Researcher: The target is a J domain-containing protein from a bony vertebrate, possibly just one domain of it. Our binder, an antibody Fv, sits on a mostly helical stretch around its residues 54 to 72.

Target sequence: MVDYYEVLGVQRYASPEDIKKAYRKVALKWHPDKNLENKEEAERKFKEVAEAYEVLSNDEKRDIYDQYGSQIHRSGLGGRGKRGI

Starting binder: VH: EVQLLESGGGVVQPGGSLRLSCAASGFLVSEAAMNWVRQAPGRGLEWVSAINGVGNRKYYADSVKGRFTISRDNSKNTLYLQMNSLRAEDTAVYYCAKDELIFVNDLYFYIIAYWGQGTLVTVSS VL: DIVMTQSPLSLPVTPGEPASISCRSSQSLVDSDGNNRLDWYLQKPGQSPQLLIYLASNRASGVPDRFSGSGSGTDFTLKISRVEAEDVGVYYCMQALTSRYTFGQGTRLEIK

Predicted complex (target, then binder):
């Protein structure tokens, strides 16, 4: 499972401002316009970076992710409804 | 059966300090997102502070930031509020409250699900 | 901080009649996923607050279905279809959009 902190290249204790700076840097790196030879992978990475930022830039989402993100598959509690689709 | 019991309230002069305690049972404080909410006599509710479930991120209302510190002692299963530089406007009943994680529309949210009975803090000369 | 404004502040109601409480926020409470981060609480006389409604319209466990929440964006409503004596108390809306929660001033519901 992809670690959102690793996706952005920041430590778990990173400040909101550090996360924002890292997002801008990594999003620019993988922007499709800058990766014409590898557009499909760049689009995948760009989406992955956007997802990481969506979670880590929101206080509630980050707090839930930090506590339960690694445990969702273990307990099955948070993922049971999704799995039933 | 989640239970929360606040203590440590009392009368203190302006500029003084108090530490409130919230003894928890039925769950582990080490795994819970928790809040302090206060209510001045005859007034409405005011959220004061929160700590996340991991315990590494803390949030404060502007009215108390820099003066109040939320913390917890996992070995005692207890939440604390250290209140320094107290002012008359800090006079209130202080409630301890526990969040619950809910799953709605494929997303997780915190709600404030459980409340203690409160402890009275009076700041007067 | 997001300012929450309730009306009315005092609401006398005849038993069996409906009641309606308005809550307005100084900015939209819609999060990035489209959810309205507005919760309702009831504080009965001499008691601690209790959760009634979360995410604008979801009843908490054990809350009777005569309570319903509605609204979106900046305007929200709590309705009680038929007020009972046990419903007396102060009703608060609270925004949970930010990590710095804010409550409305409260609406005191009384039986007349």
């Amino acid at each position: 499972m992809v670690d959102y902190y690793e996706v952005l290249g920041v430590q778990r204790y990173a400040s909101p401002e550090d996360i924002k700076k890292a997002y801008r840097k990594v999003a620019l790196k993988w922007h499709p316009d800058k990766n014409l030879e590898n557009k499909e992978e760049a689009e995948r990475k760009f989406k992955e970076v956007a997802e990481a930022y969506e979670v880590l830039s929101n206080d509630e989402k980050r707090d839930i992710y930090d506590q339960y993100g690694s445990q969702i598959h273990r307990s099955g509690l948070g993922g049971r409804g999704k799995r039933g689709i | 059966e989640v239970q929360l019991l606040e203590s440590g309230g009392g009368v203190v002069q302006p500029g003084g300090s108090l530490r409130l305690s919230c003894a928890a049972s039925g769950f582990l404080v080490s795994e819970a997102a928790m809040n302090w909410v206060r209510q001045a006599p005859g007034r409405g509710l005011e959220w004061v502070s929160a700590i996340n479930g991991v315990g590494n991120r803390k949030y404060y209302a502007d009215s108390v930031k820099g003066r109040f510190t939320i913390s917890r002692d996992n070995s005692k299963n207890t939440l604390y509020l250290q209140m320094n530089s107290l002012r008359a406007e800090d006079t209130a009943v202080y409630y301890c409250a526990k969040d619950e994680l809910i799953f709605v529309n494929d997303l997780y949210f915190y709600i404030i699900a459980y409340w203690g009975q409160g402890t009275l803090v009076t700041v007067s000369s | 901080d997001i300012v929450m404004t309730q009306s009315p502040l005092s609401l006398p109601v005849t038993p069996g009649e409906p009641a309606s409480i308005s809550c307005r926020s100084s900015q939209s409470l819609v999060d990035s996923d489209g959810n309205n981060r507005l919760d309702w609480y009831l504080q009965k006389p001499g008691q601690s607050p209790q959760l009634l409604i979360y995410l604008a319209s979801n009843r908490a466990s054990g809350v009777p279905d005569r309570f319903s929440g509605s609204g979106s964006g900046t305007d929200f409503t709590l309705k009680i279809s038929r007020v009972e004596a046990e419903d007396v108390g102060v009703y608060y809306c609270m925004q949970a959009l930010t990590s710095r929660y804010t409550f409305g001033q409260g609406t005191r519901l009384e039986i007349k």

Modeller: Nothing here has been made or tested, so every structure and binding effect is a prediction. H: and L: mark heavy- and light-chain residues, numbered sequentially along each chain; unprefixed residues are the target's. The parent is the best design so far.

Researcher: H:E31, in CDR-H1, makes a backbone hydrogen bond to Q67. Predicted gain, loss or no change from H:E31->Y?

Modeller: A large predicted loss. The mutant has no reliable docked structure. Tyrosine could make the same backbone bond, so that contact doesn't explain the result.

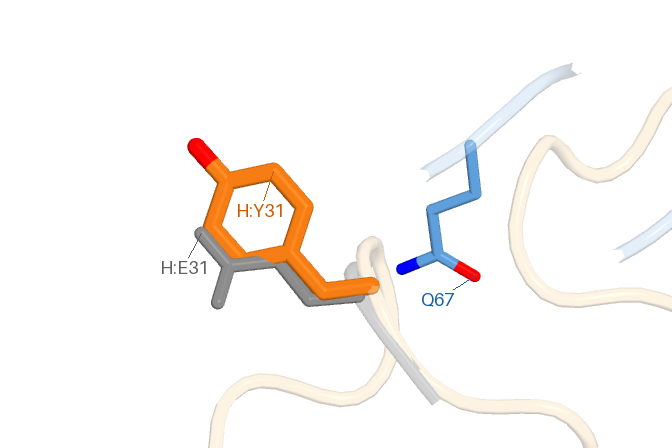
H:E31->Y near Q67, overlaid on the parent's pose, with the old side chain gray, the new one orange and target residues blue. The close-ups each come from a single predicted structure, whose polar contacts are dashed; the discussion ignores those that don't recur across predictions.

Researcher: In CDR-H3, H:D106 rests against K82, while H:L107 has no lasting contact. Is H:D106->G/H:L107->N expected to increase affinity?

Modeller: Yes, an increase is expected, and this becomes the parent. Neither new residue holds the target steadily, but the binder shifts: H:F103 leaves K82, and H:Y108 gains I72 and L77. Glycine and asparagine tolerate unusual backbone angles, which may help the loop settle, though their effects can't be separated.

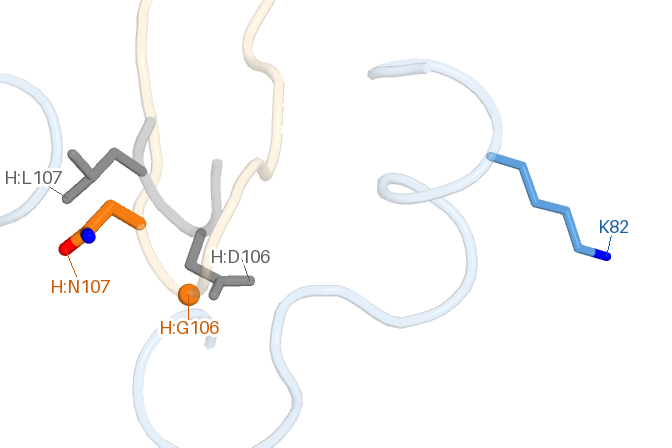
H:D106->G/H:L107->N, shown with K82.

Researcher: H:L101, in CDR-H3, lies against I64 and Y68. L:D33, in CDR-L1, forms a salt bridge with K61, near the like-charged E54. Tell me the predicted effect of H:L101->Y/L:D33->N.

Modeller: It lowers modelled affinity sharply, leaving no dependable pose. Tyrosine may crowd the hydrophobic patch, and neutral asparagine gives up the salt bridge; either could be responsible.

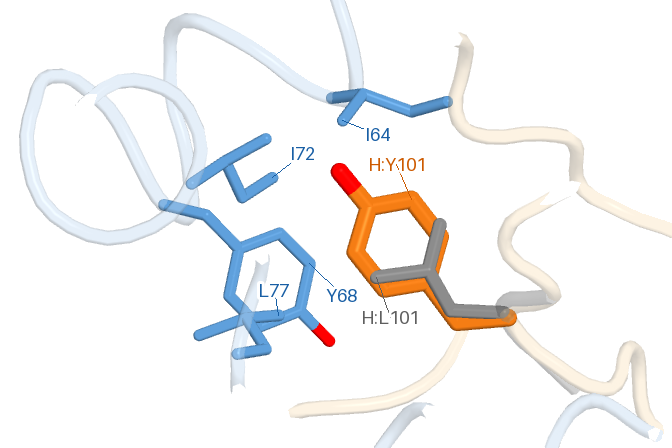
H:L101->Y overlaid on the parent's pose, with I64, Y68, I72 and L77.

Researcher: H:Y59, in CDR-H2, touches D59 and hydrogen-bonds to D63. Could H:Y59->F weaken the interaction?

Modeller: Yes, it is predicted to weaken it greatly, and the binding position becomes uncertain. Only the hydroxyl is removed, which suggests that its bond to D63 matters.

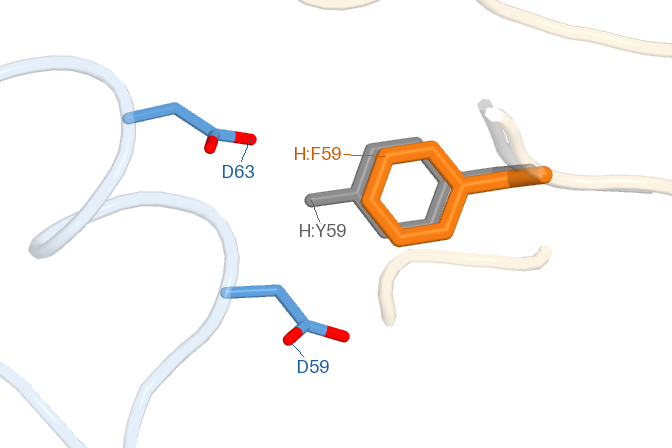
H:Y59->F, shown with D59 and D63.

Researcher: H:N52, in CDR-H2, nestles against D63 and hydrogen-bonds to it. H:I102, in CDR-H3, touches G84. Indicate whether H:N52->K/H:I102->T raises, lowers or preserves predicted binding.

Modeller: It lowers predicted binding. H:K52 still touches D63, but without a hydrogen bond or salt bridge, and H:T102 meets I85. H:V54 and H:R57 gain hydrogen bonds, while H:Y110 loses its bond to Q67 and H:Y108 leaves L77. Lysine may be too long to replace asparagine's bond despite its complementary charge, though the threonine could also contribute.

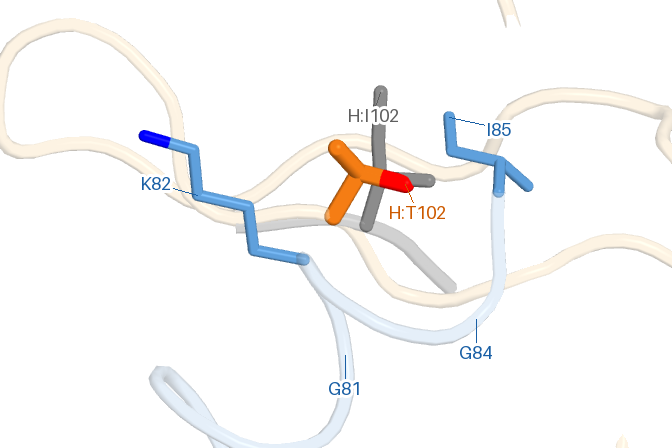
H:I102->T, shown with G81, K82, G84 and I85.

Researcher: H:Y108 contacts I64, I72 and L77 and hydrogen-bonds to the G76 backbone. L:D33 pairs with K61. Gain, loss or no change from H:Y108->F/L:D33->G?

Modeller: A large computed loss. The binder moves, H:F108 keeps only I64, and L:G33 has no stable contact. Losing the hydroxyl, the salt bridge or both may loosen its hold.

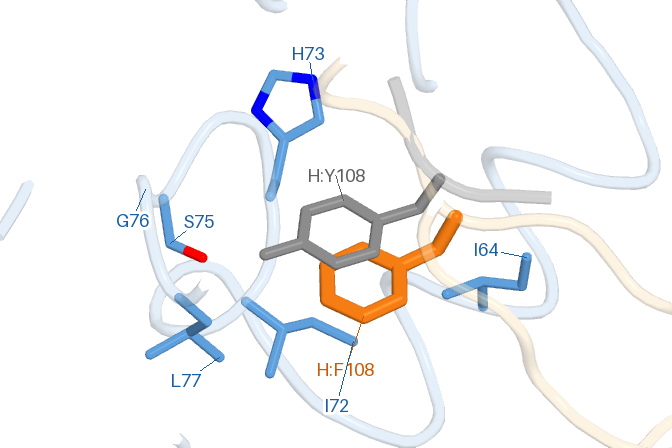
H:Y108->F, shown with I64, I72, G76 and L77.

Researcher: H:N52 hydrogen-bonds to D63, and L:S32, in CDR-L1, to K61. Is H:N52->D/L:S32->T expected to increase affinity?

Modeller: No; a large decrease is expected. L:T32 keeps the K61 bond, but H:D52 puts negative charge beside D63. The pose changes, and despite some new backbone bonds, H:R57 loses its salt bridge to D63 and H:Y59 its hydrogen bond. Repulsion is the likeliest cause, although it isn't isolated.

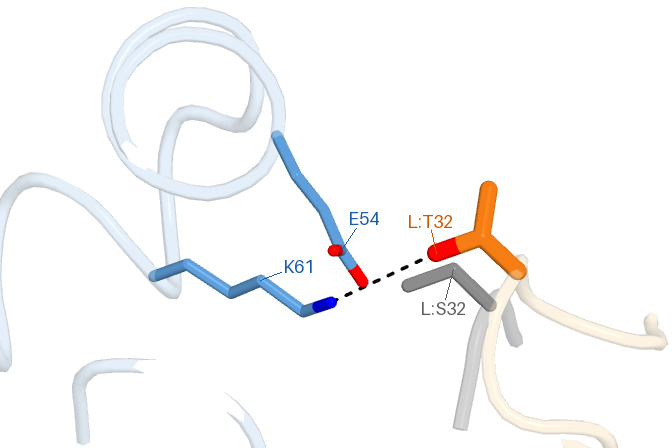
L:S32->T, shown with E54 and K61.

Researcher: H:G53, in CDR-H2, only grazes Q67. Tell me what H:G53->Q does to affinity.

Modeller: It lowers predicted affinity substantially. Glutamine reaches Q67, but the binder is displaced: H:E31 and H:V54 lose Q67 and H:Y108 loses I72, while H:Y110 gains packing against E60. There is probably too little room for this side chain.

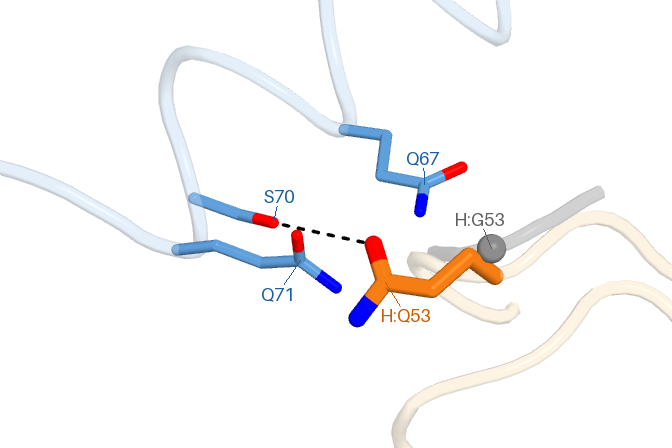
H:G53->Q, shown with Q67, S70 and Q71.

Researcher: H:E31 has its backbone bond to Q67, and L:R37, in CDR-L1, forms a salt bridge with E60. Could H:E31->N/L:R37->Y weaken the interaction?

Modeller: Yes, severely in the prediction, with no convincing complex. Tyrosine can't replace arginine's charge at E60, but H:E31 also fared badly when changed alone, so the blame is unclear.

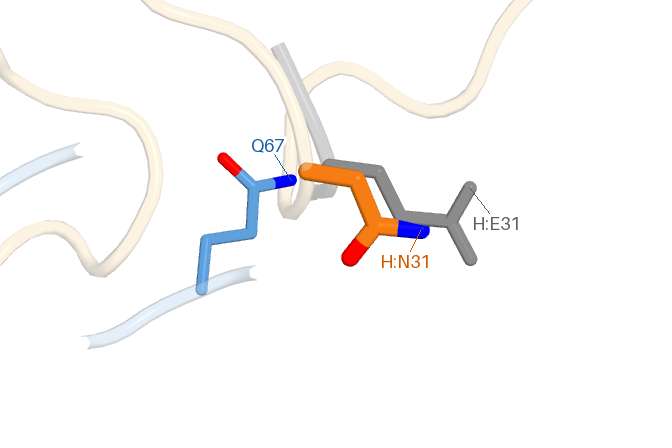
H:E31->N overlaid on the parent's pose, with Q67.

Researcher: H:R57, in CDR-H2, forms salt bridges with D63 and D66 while lying against the like-charged R62. H:F109, in CDR-H3, brushes E60 and I64. Does H:R57->F/H:F109->H raise, lower or preserve binding?

Modeller: It lowers computed binding steeply, and no clear pose emerges. Leaving the aspartates without arginine probably costs more than escaping R62 saves, though the histidine may contribute.

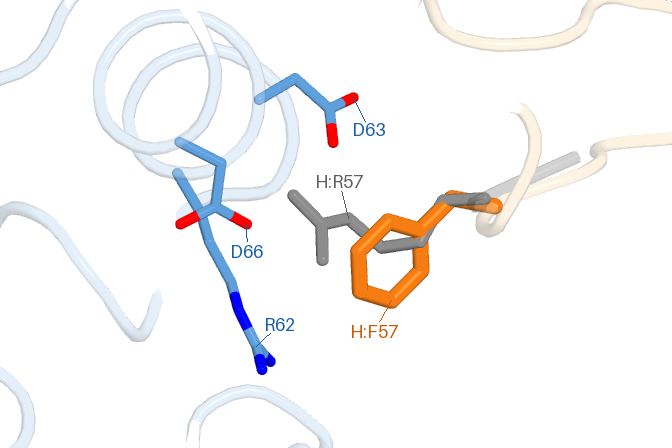
H:R57->F overlaid on the parent's pose, with R62, D63 and D66.

Researcher: H:L101 sits against I64 and Y68. H:Y110, in CDR-H3, touches I64 and hydrogen-bonds to Q67 and, through its backbone, to E60. Gain, loss or no change from H:L101->Y/H:Y110->P?

Modeller: A large predicted loss, with no trustworthy placement. Proline lacks the backbone NH that presumably binds E60, and tyrosine may again be too bulky at H:101.

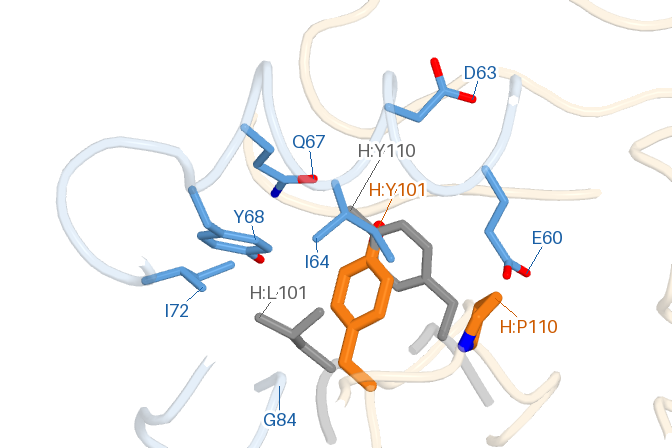
H:L101->Y/H:Y110->P, shown with E60, I64, Q67 and Y68.

Researcher: H:Y59 contacts D59 and bonds to D63; H:Y108 contacts I64, I72 and L77 and bonds to G76. Is H:Y59->D/H:Y108->F expected to increase affinity?

Modeller: No; a large decrease is expected, and the docking is unresolved. Both hydroxyls disappear, and the new aspartate would likely be repelled by D59 and D63.

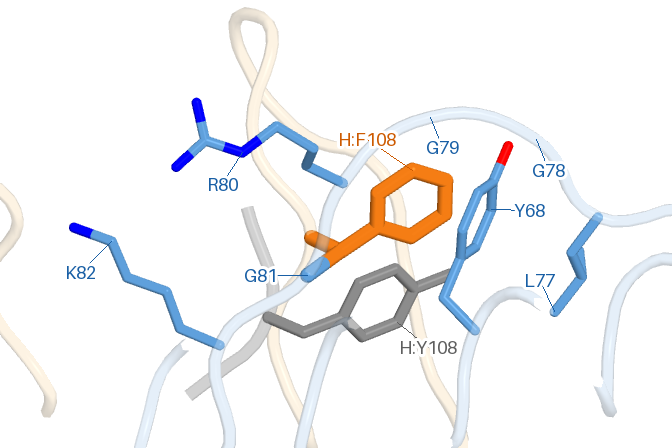
H:Y108->F, shown with Y68, L77 and K82.

Researcher: H:V54, in CDR-H2, leans on D66 and Q67, and H:Y108 spans I64, I72 and L77. Tell me what H:V54->A/H:Y108->Q does to affinity.

Modeller: It lowers predicted affinity heavily, with no well-defined complex. Both changes remove nonpolar surface, so poorer packing at either position is plausible.

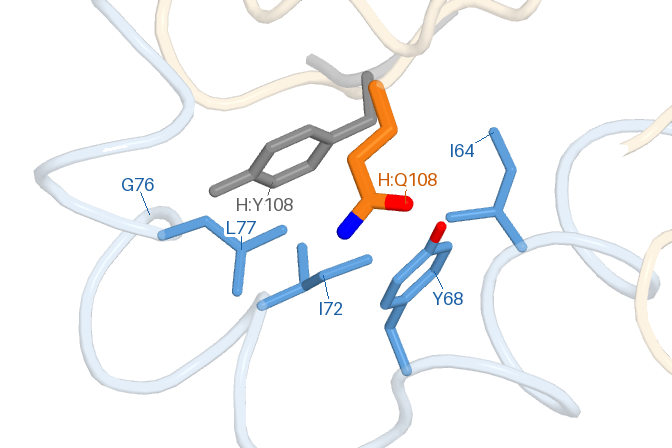
H:Y108->Q overlaid on the parent's pose, with I64, Y68, I72, G76 and L77.

Researcher: H:Y110 touches I64, with a hydrogen bond to Q67 and a backbone bond to E60. Could H:Y110->L weaken the interaction?

Modeller: Unlikely; it is predicted to strengthen it, and this becomes the parent. Leucine keeps the E60 bond and I64 contact. The Q67 bond goes, and H:Y108 leaves L77 as the binder shifts. A smaller aliphatic side chain may fit I64 better, but the contacts alone don't explain the gain.

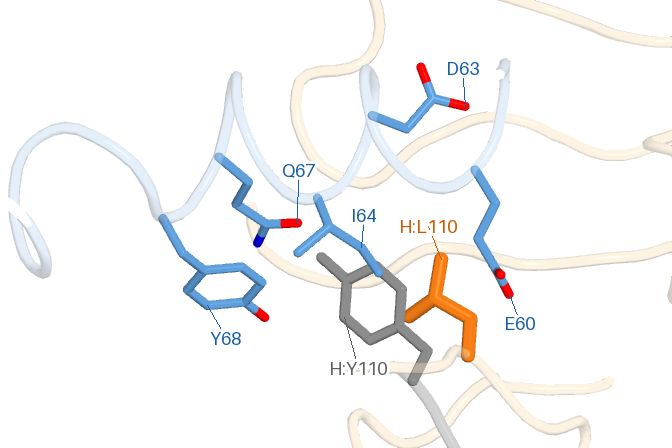
H:Y110->L, shown with E60, D63, I64, Q67 and Y68.

Researcher: H:L101 covers I64 and Y68, and L:R37 pairs with E60. Indicate whether H:L101->K/L:R37->I raises, lowers or preserves binding.

Modeller: It lowers modelled binding drastically, leaving no credible pose. This brings charge to a hydrophobic patch and removes it from a salt bridge; either could be costly.

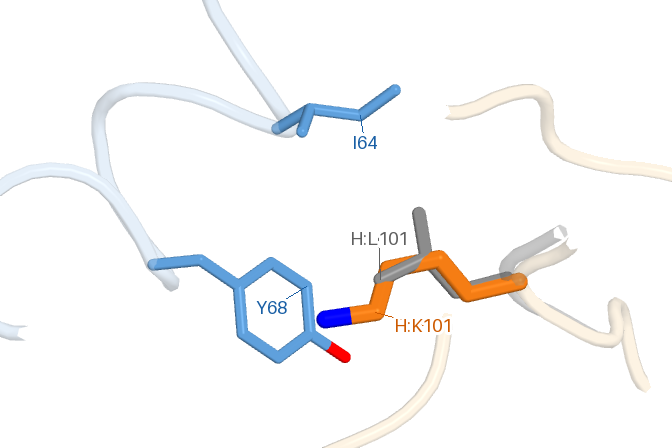
H:L101->K overlaid on the parent's pose, with I64 and Y68.

Researcher: Which design comes out best?

Modeller: The one carrying H:D106->G/H:L107->N/H:Y110->L. It is predicted to bind far better than the start, with moderate confidence in its interface.

Final binder: VH: EVQLLESGGGVVQPGGSLRLSCAASGFLVSEAAMNWVRQAPGRGLEWVSAINGVGNRKYYADSVKGRFTISRDNSKNTLYLQMNSLRAEDTAVYYCAKDELIFVNGNYFLIIAYWGQGTLVTVSS VL: DIVMTQSPLSLPVTPGEPASISCRSSQSLVDSDGNNRLDWYLQKPGQSPQLLIYLASNRASGVPDRFSGSGSGTDFTLKISRVEAEDVGVYYCMQALTSRYTFGQGTRLEIK

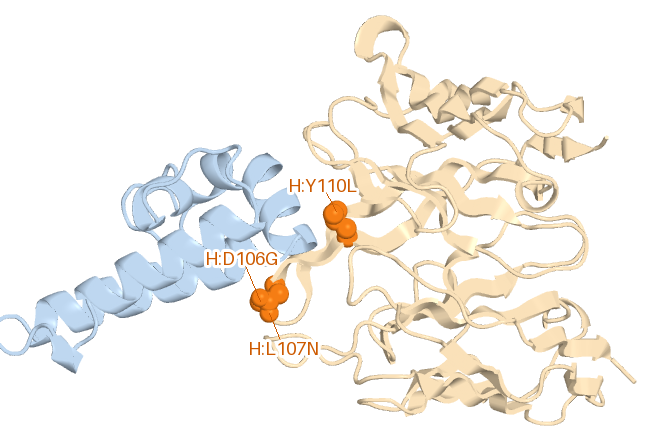
The final complex, with the target pale blue, the binder pale orange and side chains changed from the start as orange spheres.

Researcher: What does this target want from a binder?

Modeller: The predictions favor hydrogen-bond donors and positive charge facing its acidic residues: H:N52 and H:Y59 at D63, H:R57 at D63 and D66, and L:R37 at E60, with the acidic L:D33 meeting K61. For the hydrophobic patch of I64, Y68 and I72, they favor leucines at H:101 and H:110 and tyrosine at H:108, with the H:G106/H:N107 pair in the loop. Near Q67, they favor keeping H:E31, H:G53 and H:V54.

They disfavor acids beside D63, broken salt bridges, bulk or charge at H:101 and proline at H:110, though those lessons come from paired changes. The clearest warnings, from single changes, are against tyrosine at H:31, glutamine at H:53 and removing the hydroxyl of H:Y59.